# Recognition of a Gfo/Idh/MocA family protein by an antibody Fv

The target was a Gfo/Idh/MocA family protein from Tetragenococcus koreensis, possibly a single domain of it. Its site spanned helices and loops, with basic Arg35 and Lys41, acidic Glu54, Glu58 and Asp61, and a loop running through Pro50, Ala52 and Tyr53. All structures and binding outcomes here were predicted in silico, and none was measured.

Target sequence: MRNYQWGIIGTGDIAHQFVSQFKNNQSSISGVAARNFEKTKAFAQEYSIPSAYETVEELLDNPEIDMVYVAVPNNIHHYYITKSLQKGKHVLCGMCQIF

Starting Fv: VH: EVQLQESGPSLVKPSQTLSLTCSVTGDSITSDYSSWIRKFPGNKLEYMGYIDDDGDTYYHPSLKSRISITRDTSKNQYYLQLNSVTTEDTATYYCARASLKYWGQGTSVTVSS VL: DIVLTQSPATLSVTPGDSVSLSCRASQSVIRNLHWYQQKSHESPRLLIKYADQLASGIPSRFSGSGSGTDFTLSINSVETEDFGMYFCQQSFELPKTFGGGTKLEIK

Here is the predicted structure of the unmutated complex.
Amino acid sequence: MRNYQWGIIGTGDIAHQFVSQFKNNQSSISGVAARNFEKTKAFAQEYSIPSAYETVEELLDNPEIDMVYVAVPNNIHHYYITKSLQKGKHVLCGMCQIF
Amino acid sequence: EVQLQESGPSLVKPSQTLSLTCSVTGDSITSDYSSWIRKFPGNKLEYMGYIDDDGDTYYHPSLKSRISITRDTSKNQYYLQLNSVTTEDTATYYCARASLKYWGQGTSVTVSS
Amino acid sequence: DIVLTQSPATLSVTPGDSVSLSCRASQSVIRNLHWYQQKSHESPRLLIKYADQLASGIPSRFSGSGSGTDFTLSINSVETEDFGMYFCQQSFELPKTFGGGTKLEIK
């Protein structure tokens, strides 16, 4: 039985909040990407995420990732949502969920 | 079809500066990281450094005192400058982009008197 | 620097054989391990990224596995165009580092 795989885009407070509260027996968080790779790496290590992608584009290129949580600042949300949809991912927007 | 092409001299004298150009087509150099890698005789590959999409750089610690990576966004080119070369800098030099997905053909550089 | 140790140094096979190439990292790189092919007088060609993701345009006879410190590149039914050098590369820590290579040659 296939687990749905999540990718996290962004490593700020909203990303920490989502990942730290993540509980789903049919889903896993398999990757994270952000603009700053050192922060991406630290985030992956903190939450035991298997893959730290060097770029968001590398995360989106992985066909094994089904869903993405977009947790970047509001001024670049649209760009990453659009890119994720173009790659066939289901998208959940962190900023939309806070408001 | 992102394409990369290295250009520059094939022979440089010791103590001189090696200068190479990477010409990029099919993508803007401001859309991703731009890197330089070299391959020594004996098939040893060394990652030299990058310039990112904001123009910030990273250099291998062993090269930091003599390396410079720069770019010209209007020409869609980025450059390697390696100062004070010795015969140990003899290698094939590659430019590469997008997490080392796209590579140029490589340019062979010999440092010799 | 993270050292990547590839084995064997040379692998001699007949077309149609299946082979496995090893890459061992001196410390965990999680899944940030990539595989390249390089033939004589050519540039490196990305085969596998992030341990097991097949790169675009690469035949399905190539596959990768592993995480942490132990990684494997597998070629199912080697073809004549597959002979050449194979390098692993880690992107977990700067500087990025490469393995010493495995030469795949015709027996």
């Amino acid at each position: 039985m296939r687990n749905y795989q999540w990718g996290i885009i962004g490593t700020g407070d909203i990303a920490h909040q989502f990942v730290s509260q993540f509980k789903n027996n049919q889903s896993s968080i398999s990757g994270v990407a952000a603009r700053n790779f050192e922060k991406t790496k630290a985030f992956a290590q903190e939450y035991s995420i298997p893959s730290a992608y060097e770029t968001v584009e590398e995360l989106l290129d992985n066909p094994e990732i089904d869903m993405v949580y977009v947790a970047v600042p509001n001024n670049i949300h649209h760009y990453y949502i659009t890119k994720s949809l173009q790659k066939g991912k289901h998208v959940l927007c962190g900023m939309c969920q806070i408001f | 079809e992102v394409q990369l092409q290295e250009s520059g001299p094939s022979l440089v004298k010791p103590s001189q500066t090696l200068s190479l150009t990477c010409s990029v087509t099919g993508d803007s150099i401001t859309s991703d990281y731009s890197s330089w890698i070299r391959k020594f005789p004996g098939n040893k590959l060394e990652y030299m450094g990058y310039i990112d999409d904001d123009g910030d750089t990273y250099y291998h610690p062993s090269l930091k005192s003599r390396i410079s990576i720069t770019r010209d966004t209007s020409k869609n080119q980025y450059y390697l400058q390696l100062n004070s070369v010795t015969t140990e800098d003899t290698a094939t030099y590659y430019c590469a982009r997008a997490s080392l997905k796209y590579w140029g053909q490589g340019t062979s550089v010999t440092v010799s008197s | 620097d993270i050292v990547l140790t590839q084995s064997p140094a040379t692998l001699s096979v007949t077309p149609g054989d299946s082979v496995s190439l090893s890459c061992r990292a001196s410390q965990s790189v999680i899944r940030n391990l990539h595989w390249y092919q390089q033939k004589s007088h050519e540039s490196p060609r990305l085969l596998i990224k992030y341990a097991d993701q097949l790169a675009s345009g690469i035949p399905s006879r190539f596959s990768g596995s592993g995480s942490g410190t132990d990684f494997t590149l597998s070629i199912n039914s080697v073809e004549t165009e597959d002979f050449g050098m194979y390098f692993c590369q880690q992107s977990f820590e700067l500087p990025k580092t490469f393995g010493g290579g495995t030469k795949l040659e015709i027996k």

Numbering is sequential along each chain. Antibody residues are marked heavy or light, and unmarked residues belong to the target. Each round was built on and compared with the parent, the best design up to that point.

## The light chain and the acidic patch

The first round put asparagine in place of light Tyr50, lysine in place of light Ser91 and glutamine in place of light Phe92. Light Tyr50, in CDR-L2, had packed against Tyr53 and Glu58 and hydrogen-bonded to the Glu54 backbone. In CDR-L3, light Ser91 had rested against Glu54, while light Phe92 lay along Lys41 and bonded to it through its own backbone.

Predicted affinity fell steeply, and no reliable pose emerged. Removing both aromatic rings may have cost more packing than a positive charge near Glu54 could repay.

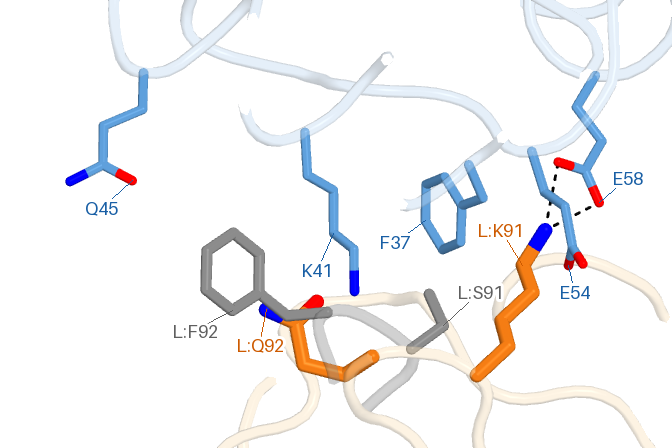
Lysine in place of light Ser91 and glutamine in place of light Phe92 near Lys41 and Glu54, with old side chains gray, new ones orange and target residues blue. Dashes in these pictures mark polar contacts in a single prediction; the discussion ignores those that don't recur across predictions.

Round two tried glycine in place of both heavy Ser99 and light Ser91, with isoleucine in place of light Lys49. Heavy Ser99, in CDR-H3, had hydrogen-bonded to Glu54 and touched Glu58, and light Ser91 had also met Glu54. Light Lys49, a framework residue, had formed salt bridges with Glu58 and Asp61.

The changes were predicted to destabilize the complex severely, leaving its geometry uncertain. None of the new side chains could bond to a carboxylate, so the acidic patch was probably left short of partners.

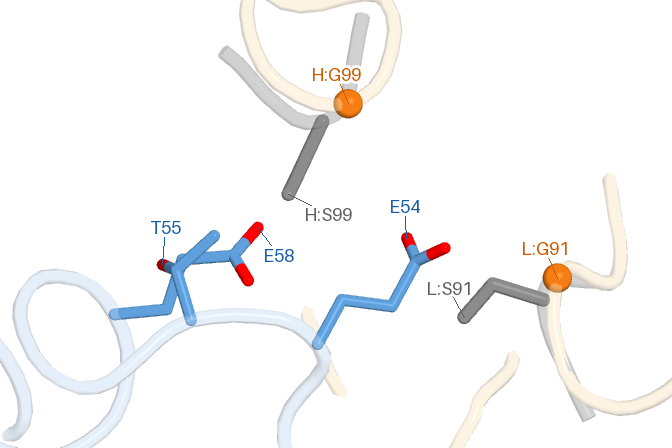
Glycine in place of heavy Ser99 and light Ser91, beside Glu54, Thr55 and Glu58.

Round three introduced aspartate in place of heavy Ser31, serine in place of light Asn32 and arginine in place of light Gln53. Heavy Ser31 had no steady contact. Light Asn32, in CDR-L1, had hydrogen-bonded to the Ala52 backbone, while light Gln53 bonded to the Asp61 backbone and leaned on Asn62 and Pro63.

Binding was predicted to weaken greatly, and the Fv could not be placed with confidence. Backbone hydrogen bonds demand precise geometry, which serine may have been unable to supply at Ala52.

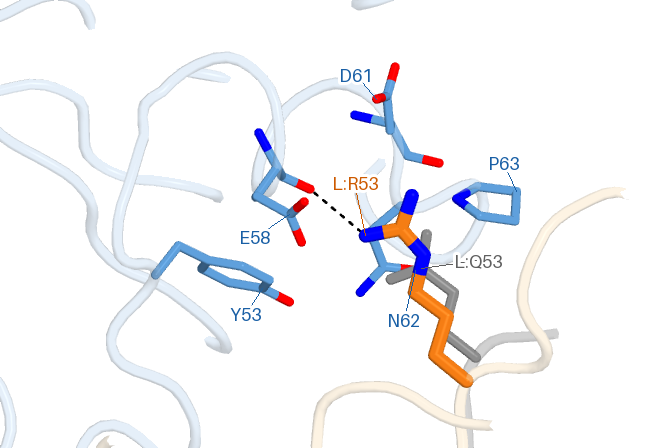
Arginine in place of light Gln53, near Asp61, Asn62 and Pro63.

## CDR-L3 and its surroundings

Round four placed leucine in place of light Ile30, aspartate in place of light Ser91 and tyrosine in place of light Phe92. The old residues had respectively grazed Pro50 and Ala52, packed against Glu54, and engaged Lys41.

The predicted effect was strongly negative. Light Tyr92 kept its hold on Lys41 and added a hydrogen bond to Gln45, and light Leu30 brushed Ala44 and Pro50. Light Asp91, however, brought a negative charge close to Glu54. Repulsion plausibly contributed, although this position may simply have suited serine better than the alternatives, whatever their charge.

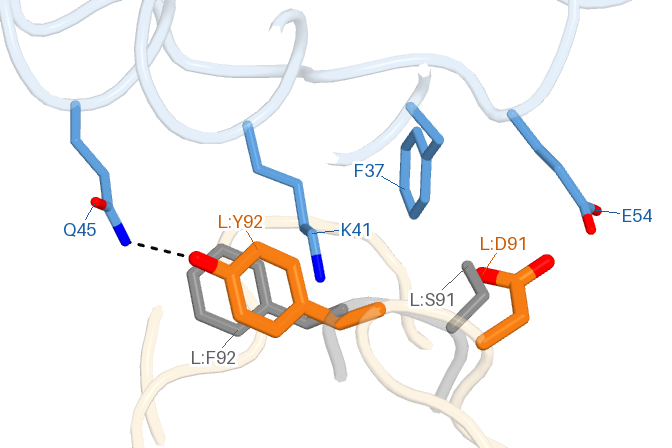
Tyrosine in place of light Phe92 and aspartate in place of light Ser91, near Lys41, Gln45 and Glu54.

Round five combined asparagine in place of heavy Ser31, glycine in place of heavy Asp32 and tryptophan in place of light Phe92. Neither CDR-H1 residue had steadily touched the target, whereas the phenylalanine lay against Lys41.

This combination was predicted to strengthen binding and became the parent. Light Trp92 retained the Lys41 contacts and extended its packing to Gln45, while light Gln53 slipped off Pro63. The heavy-chain positions still made no steady contact. A broad indole suits the aliphatic stems of lysine and glutamine, though removing an aspartate near an acidic site could also have helped.

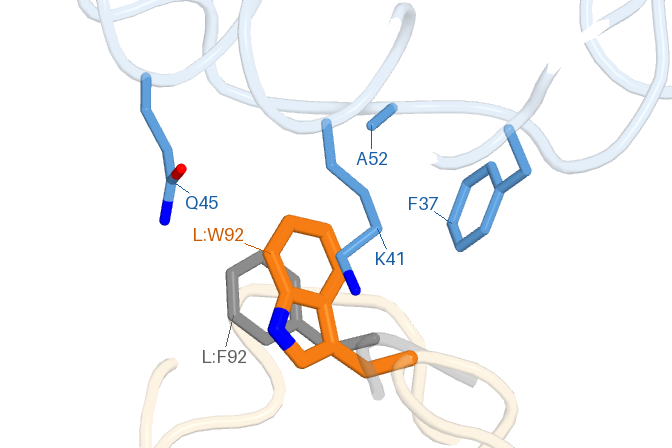
Tryptophan in place of light Phe92, alongside Phe37, Lys41 and Gln45.

Round six brought serine in place of heavy Ala98, phenylalanine in place of light Tyr50 and leucine in place of light Glu93. The alanine had only skimmed Glu58. The tyrosine had packed on Tyr53 and Glu58 and bonded to the Glu54 backbone, and the glutamate had paired with Lys41 while sitting near the like-charged Glu38.

The set was predicted to be highly damaging, with no dependable pose. Phenylalanine preserves the ring but lacks the hydroxyl, and leucine cannot form a salt bridge, so either loss of polar bonding might have been responsible.

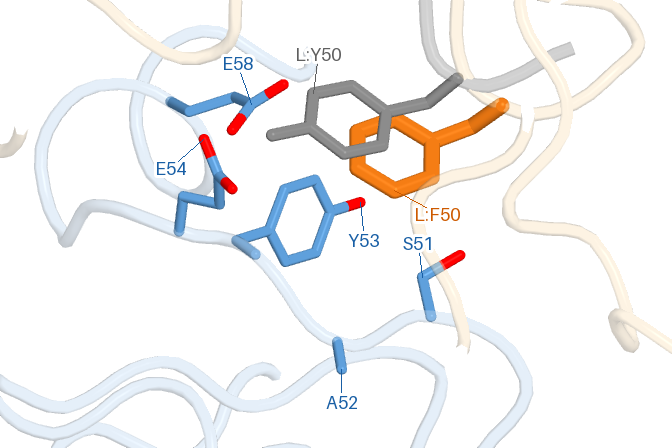
Phenylalanine in place of light Tyr50, beside Tyr53, Glu54 and Glu58.

In round seven came phenylalanine in place of light Asn32, arginine in place of light Ser91 and tyrosine in place of light Trp92. These positions had bonded to the Ala52 backbone, bonded to Glu54, and covered Lys41 and Gln45, respectively.

Predicted affinity dropped sharply, and the binding mode was unresolved. Phenylalanine could not replace the amide's hydrogen bond, and both it and arginine may have crowded positions fitted to smaller residues.

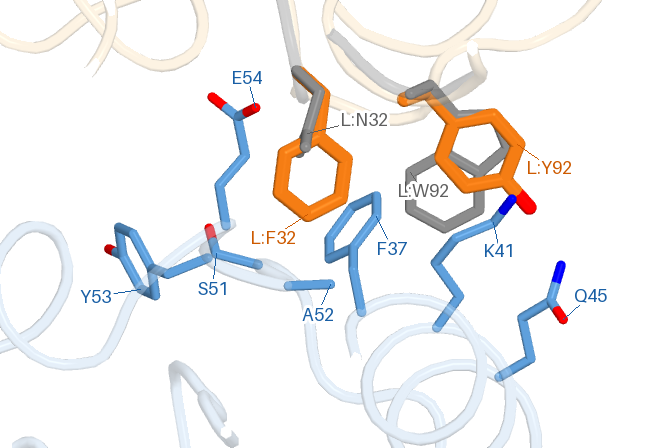
Tyrosine in place of light Trp92 and phenylalanine in place of light Asn32, overlaid on the parent's pose near Phe37, Lys41 and Ala52.

## CDR-H3 and the edges of the site

Round eight used aspartate in place of heavy Gly32, glutamate in place of heavy Asp54 and histidine in place of heavy Ser99. The glycine had no steady partner, the CDR-H2 aspartate formed a salt bridge with Arg35, and the serine packed against Glu58.

The substitutions were predicted to be tolerated, with little net change, and the parent was kept. Heavy Glu54 preserved the salt bridge and packed on Arg35, while heavy Asp32 remained out of contact. Heavy His99 bonded to Glu54 and packed against it and Thr55, but light Ser91 lost its packing there. Contacts seem to have been traded without overall gain.

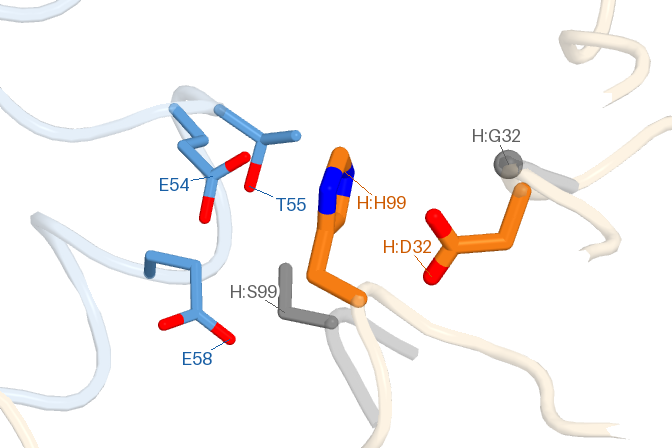
Histidine in place of heavy Ser99 and aspartate in place of heavy Gly32, with Glu54, Thr55 and Glu58.

Round nine introduced asparagine in place of heavy Ala98, valine in place of light Ile30 and isoleucine in place of light Gln53. The first two had made glancing contact with Glu58 and Pro50, respectively. In this parent the glutamine hydrogen-bonded to Tyr53 and Asn62 and packed on the latter.

Predicted affinity rose, and all three were carried forward. Light Ile53 kept only the Asn62 packing, heavy Asn98 grazed Glu57, and light Val30 still brushed Pro50. Elsewhere, hydrogen bonds formed from heavy Ser99 to Glu54 and from light Tyr50 to Glu58, while light Lys49 released Asp61 and light Ser91 stopped packing on Glu54. A subtle reseating may have helped, but the contacts gave no clear explanation.

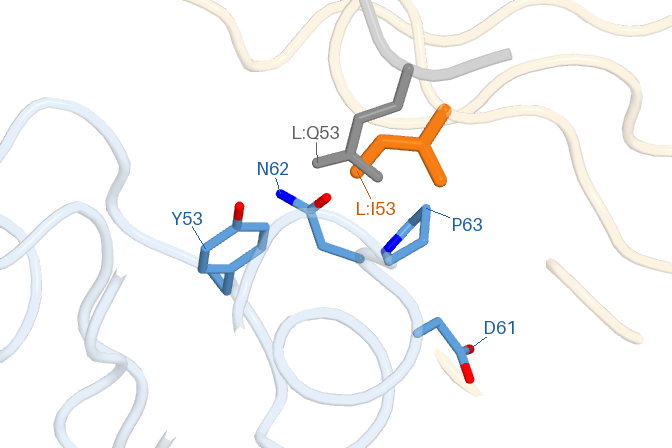
Isoleucine in place of light Gln53, near Tyr53, Asp61, Asn62 and Pro63.

Round ten tested arginine in place of light Val30, leucine in place of light Trp92 and aspartate in place of light Glu93. The valine had just reached Pro50, while the tryptophan and glutamate both engaged Lys41.

The complex was predicted to be much less stable. Yet light Arg30 packed on Pro50 and bonded to the Ile49 backbone, and light Leu92 and light Asp93 both held Lys41. Light Lys49 switched from Glu58 to Asp61. The contacts hardly explained so large a loss, although leucine offers less surface than an indole.

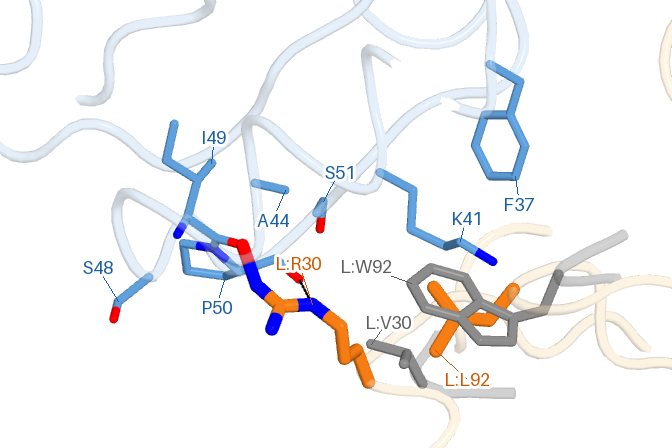
Leucine in place of light Trp92 and arginine in place of light Val30, near Lys41, Ile49 and Pro50.

Round eleven put histidine in place of heavy Tyr33, proline in place of heavy Ser99 and arginine in place of light Lys49. The tyrosine had faintly touched Arg35, the serine had bonded to Glu54 and Glu58, and the lysine had packed and paired with Glu58.

The trio was predicted to be advantageous and defined the next parent. Heavy His33 packed on Glu54 and Thr55, and heavy Pro99 on Thr55 and Glu58. Light Arg49 lay along Glu58 and formed a salt bridge with Asp61. Heavy Asn31 now reached Tyr79, and heavy Lys101 paired with Asp61, albeit near the like-charged Lys87. Closer heavy-chain packing, perhaps with a stiffer CDR-H3, may have outweighed the serine's lost hydrogen bonds.

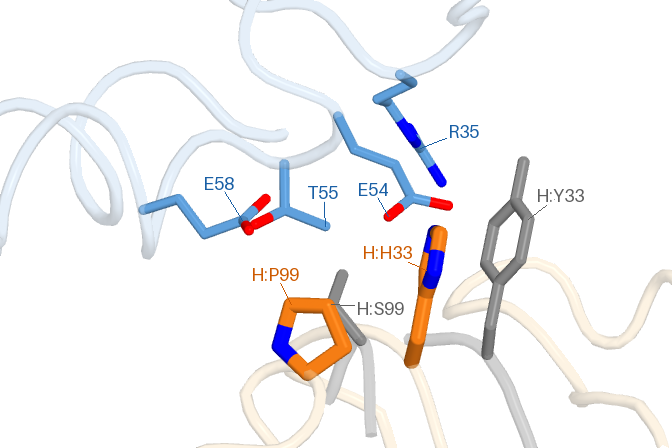
Proline in place of heavy Ser99 and histidine in place of heavy Tyr33, around Glu54, Thr55 and Glu58.

## The faces of Lys41 and Ala52

Round twelve had methionine in place of light Val30, asparagine in place of light Ser91 and serine in place of light Trp92. The valine had grazed Pro50 and the serine Phe37 and Glu54, while the tryptophan packed on Lys41 and bonded to it through the backbone.

Binding was predicted to weaken substantially. Light Asn91 bonded to Glu54 and light Arg49 gained a salt bridge with Glu58, but light Met30 found no steady partner. Light Ser92 kept only the backbone bond, and heavy Asn31 and heavy His33 lost their packing. The new polar contacts apparently could not compensate for the lost surface.

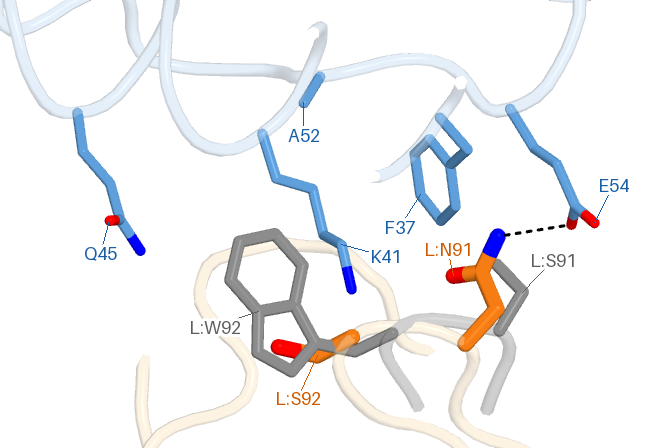
Serine in place of light Trp92 and asparagine in place of light Ser91, near Phe37, Lys41 and Glu54.

Round thirteen installed tyrosine in place of both heavy Asp54 and light Asn32, and glutamine in place of light Ile53. The old side chains had paired with Arg35, bonded to the Ala52 backbone and packed on Asn62, respectively.

The predicted effect was heavily negative. Heavy Tyr54 packed on and hydrogen-bonded to Arg35, light Tyr32 packed on Phe37 and Ala52, and light Gln53 bonded to Tyr53. Heavy His33 also gained a bond to Glu54, and light Arg49 a bridge to Glu58. These additions seemingly failed to replace the Arg35 charge pair and the Ala52 backbone bond.

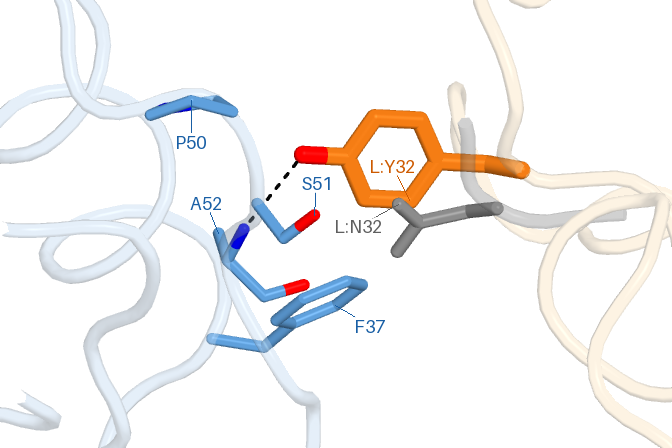
Tyrosine in place of light Asn32, beside Phe37, Pro50 and Ala52.

## Around Thr55 and Glu58

Round fourteen tried histidine in place of heavy Gly32, tyrosine in place of heavy Pro99 and arginine in place of light Asn32. The glycine had skirted Glu57, the proline had nestled against Thr55 and Glu58, and the asparagine had bonded to the Ala52 backbone.

The changes were predicted to destabilize the complex greatly, and no convincing pose remained. Every replacement was bulkier, suggesting crowding, and the asparagine's amide was gone once more.

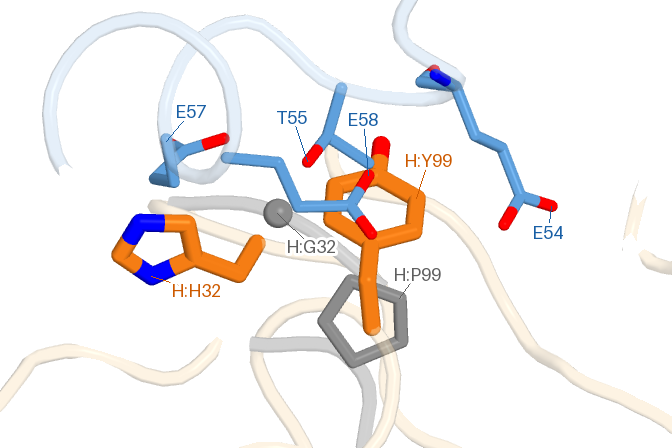
Tyrosine in place of heavy Pro99 and histidine in place of heavy Gly32, superposed on the parent's pose near Thr55, Glu57 and Glu58.

Round fifteen brought serine in place of heavy Gly32, arginine in place of heavy Tyr50 and asparagine in place of light Arg49. The glycine and tyrosine had lightly touched Glu57 and Glu54, respectively, while the arginine packed on Glu58 and paired with Asp61.

Predicted affinity was essentially unchanged, and the parent stayed. Neither new heavy-chain residue made steady contact, and heavy Asn31 and heavy His33 lost their packing. Hydrogen bonds from light Asn49 to Glu58 and from heavy Asn98 to Glu57 may have compensated, suggesting that a neutral donor could serve at light position 49.

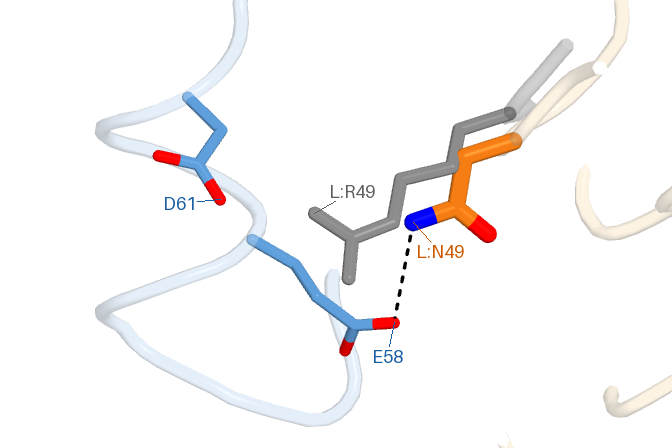
Asparagine in place of light Arg49, next to Glu58 and Asp61.

Round sixteen combined serine in place of heavy Gly32, leucine in place of heavy Pro99 and threonine in place of light Tyr50. The glycine had lain at the edge of Glu57 and the proline against Thr55 and Glu58. The tyrosine had packed on Tyr53 and Glu58 and bonded to Glu58 and the Glu54 backbone.

This set was predicted to be very damaging and gave no trustworthy pose. Heavy Ser32 had just appeared in a tolerated combination, so suspicion fell on the other two. Threonine has a hydroxyl but lacks tyrosine's ring and reach, and leucine may have fitted poorly where proline sat.

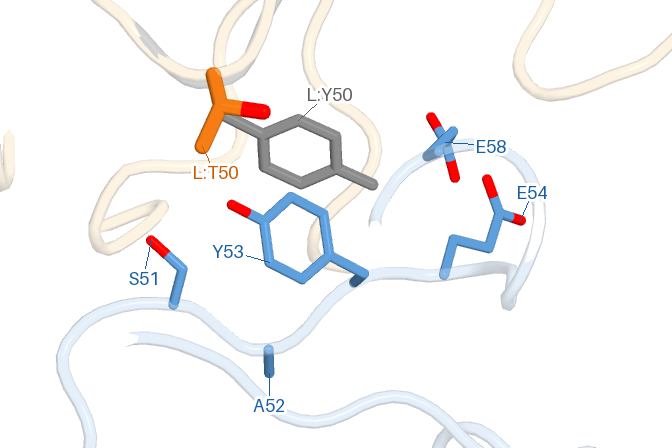
Threonine in place of light Tyr50, laid onto the parent's pose beside Tyr53, Glu54 and Glu58.

## What the target asked of a binder

The best design came from round eleven, with a confidently modelled interface and far higher predicted affinity than the starting Fv. It carried Asn31, Gly32, His33, Asn98 and Pro99 in the heavy chain, and Val30, Arg49, Ile53 and Trp92 in the light chain.

Final Fv: VH: EVQLQESGPSLVKPSQTLSLTCSVTGDSITNGHSSWIRKFPGNKLEYMGYIDDDGDTYYHPSLKSRISITRDTSKNQYYLQLNSVTTEDTATYYCARNPLKYWGQGTSVTVSS VL: DIVLTQSPATLSVTPGDSVSLSCRASQSVVRNLHWYQQKSHESPRLLIRYADILASGIPSRFSGSGSGTDFTLSINSVETEDFGMYFCQQSWELPKTFGGGTKLEIK

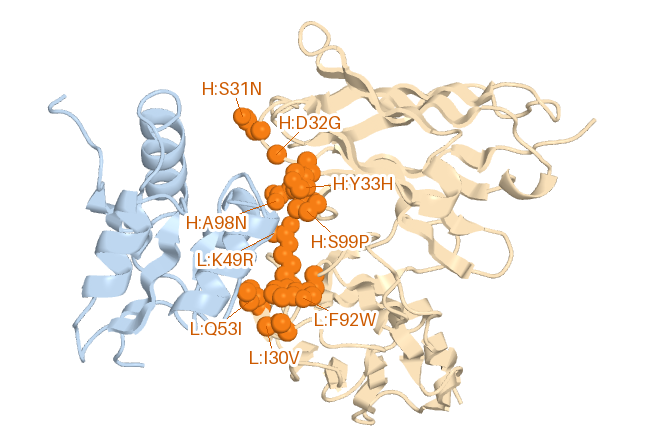
The final complex, with the target pale blue, the binder pale orange and side chains that differ from the start as orange spheres.

Because substitutions always came in groups, the preferences at single positions remained inferences. The predictions favored a light-chain core of tyrosine at position 50 against Tyr53, Glu54 and Glu58, asparagine at 32 for the Ala52 backbone, and small, polar serine at 91. Lys41 was best served by a broad aromatic at light position 92, preferably tryptophan, with an acid beside it at 93.

Among the charged contacts, the predictions favored either aspartate or glutamate at heavy position 54 for Arg35. The target's acidic patch suited a basic or hydrogen-bonding residue at light position 49, while light Lys96 and heavy Lys101, never varied, paired with Glu54 and Asp61. Compact rings, histidine at heavy position 33 and proline at 99, fitted around Thr55, and isoleucine at light position 53 sufficed against Asn62.

The predictions argued against replacing light Tyr50, Asn32 or Ser91, giving up the aromatic ring over Lys41, placing an acid beside the target's Glu54, or stripping the acidic patch of its polar partners.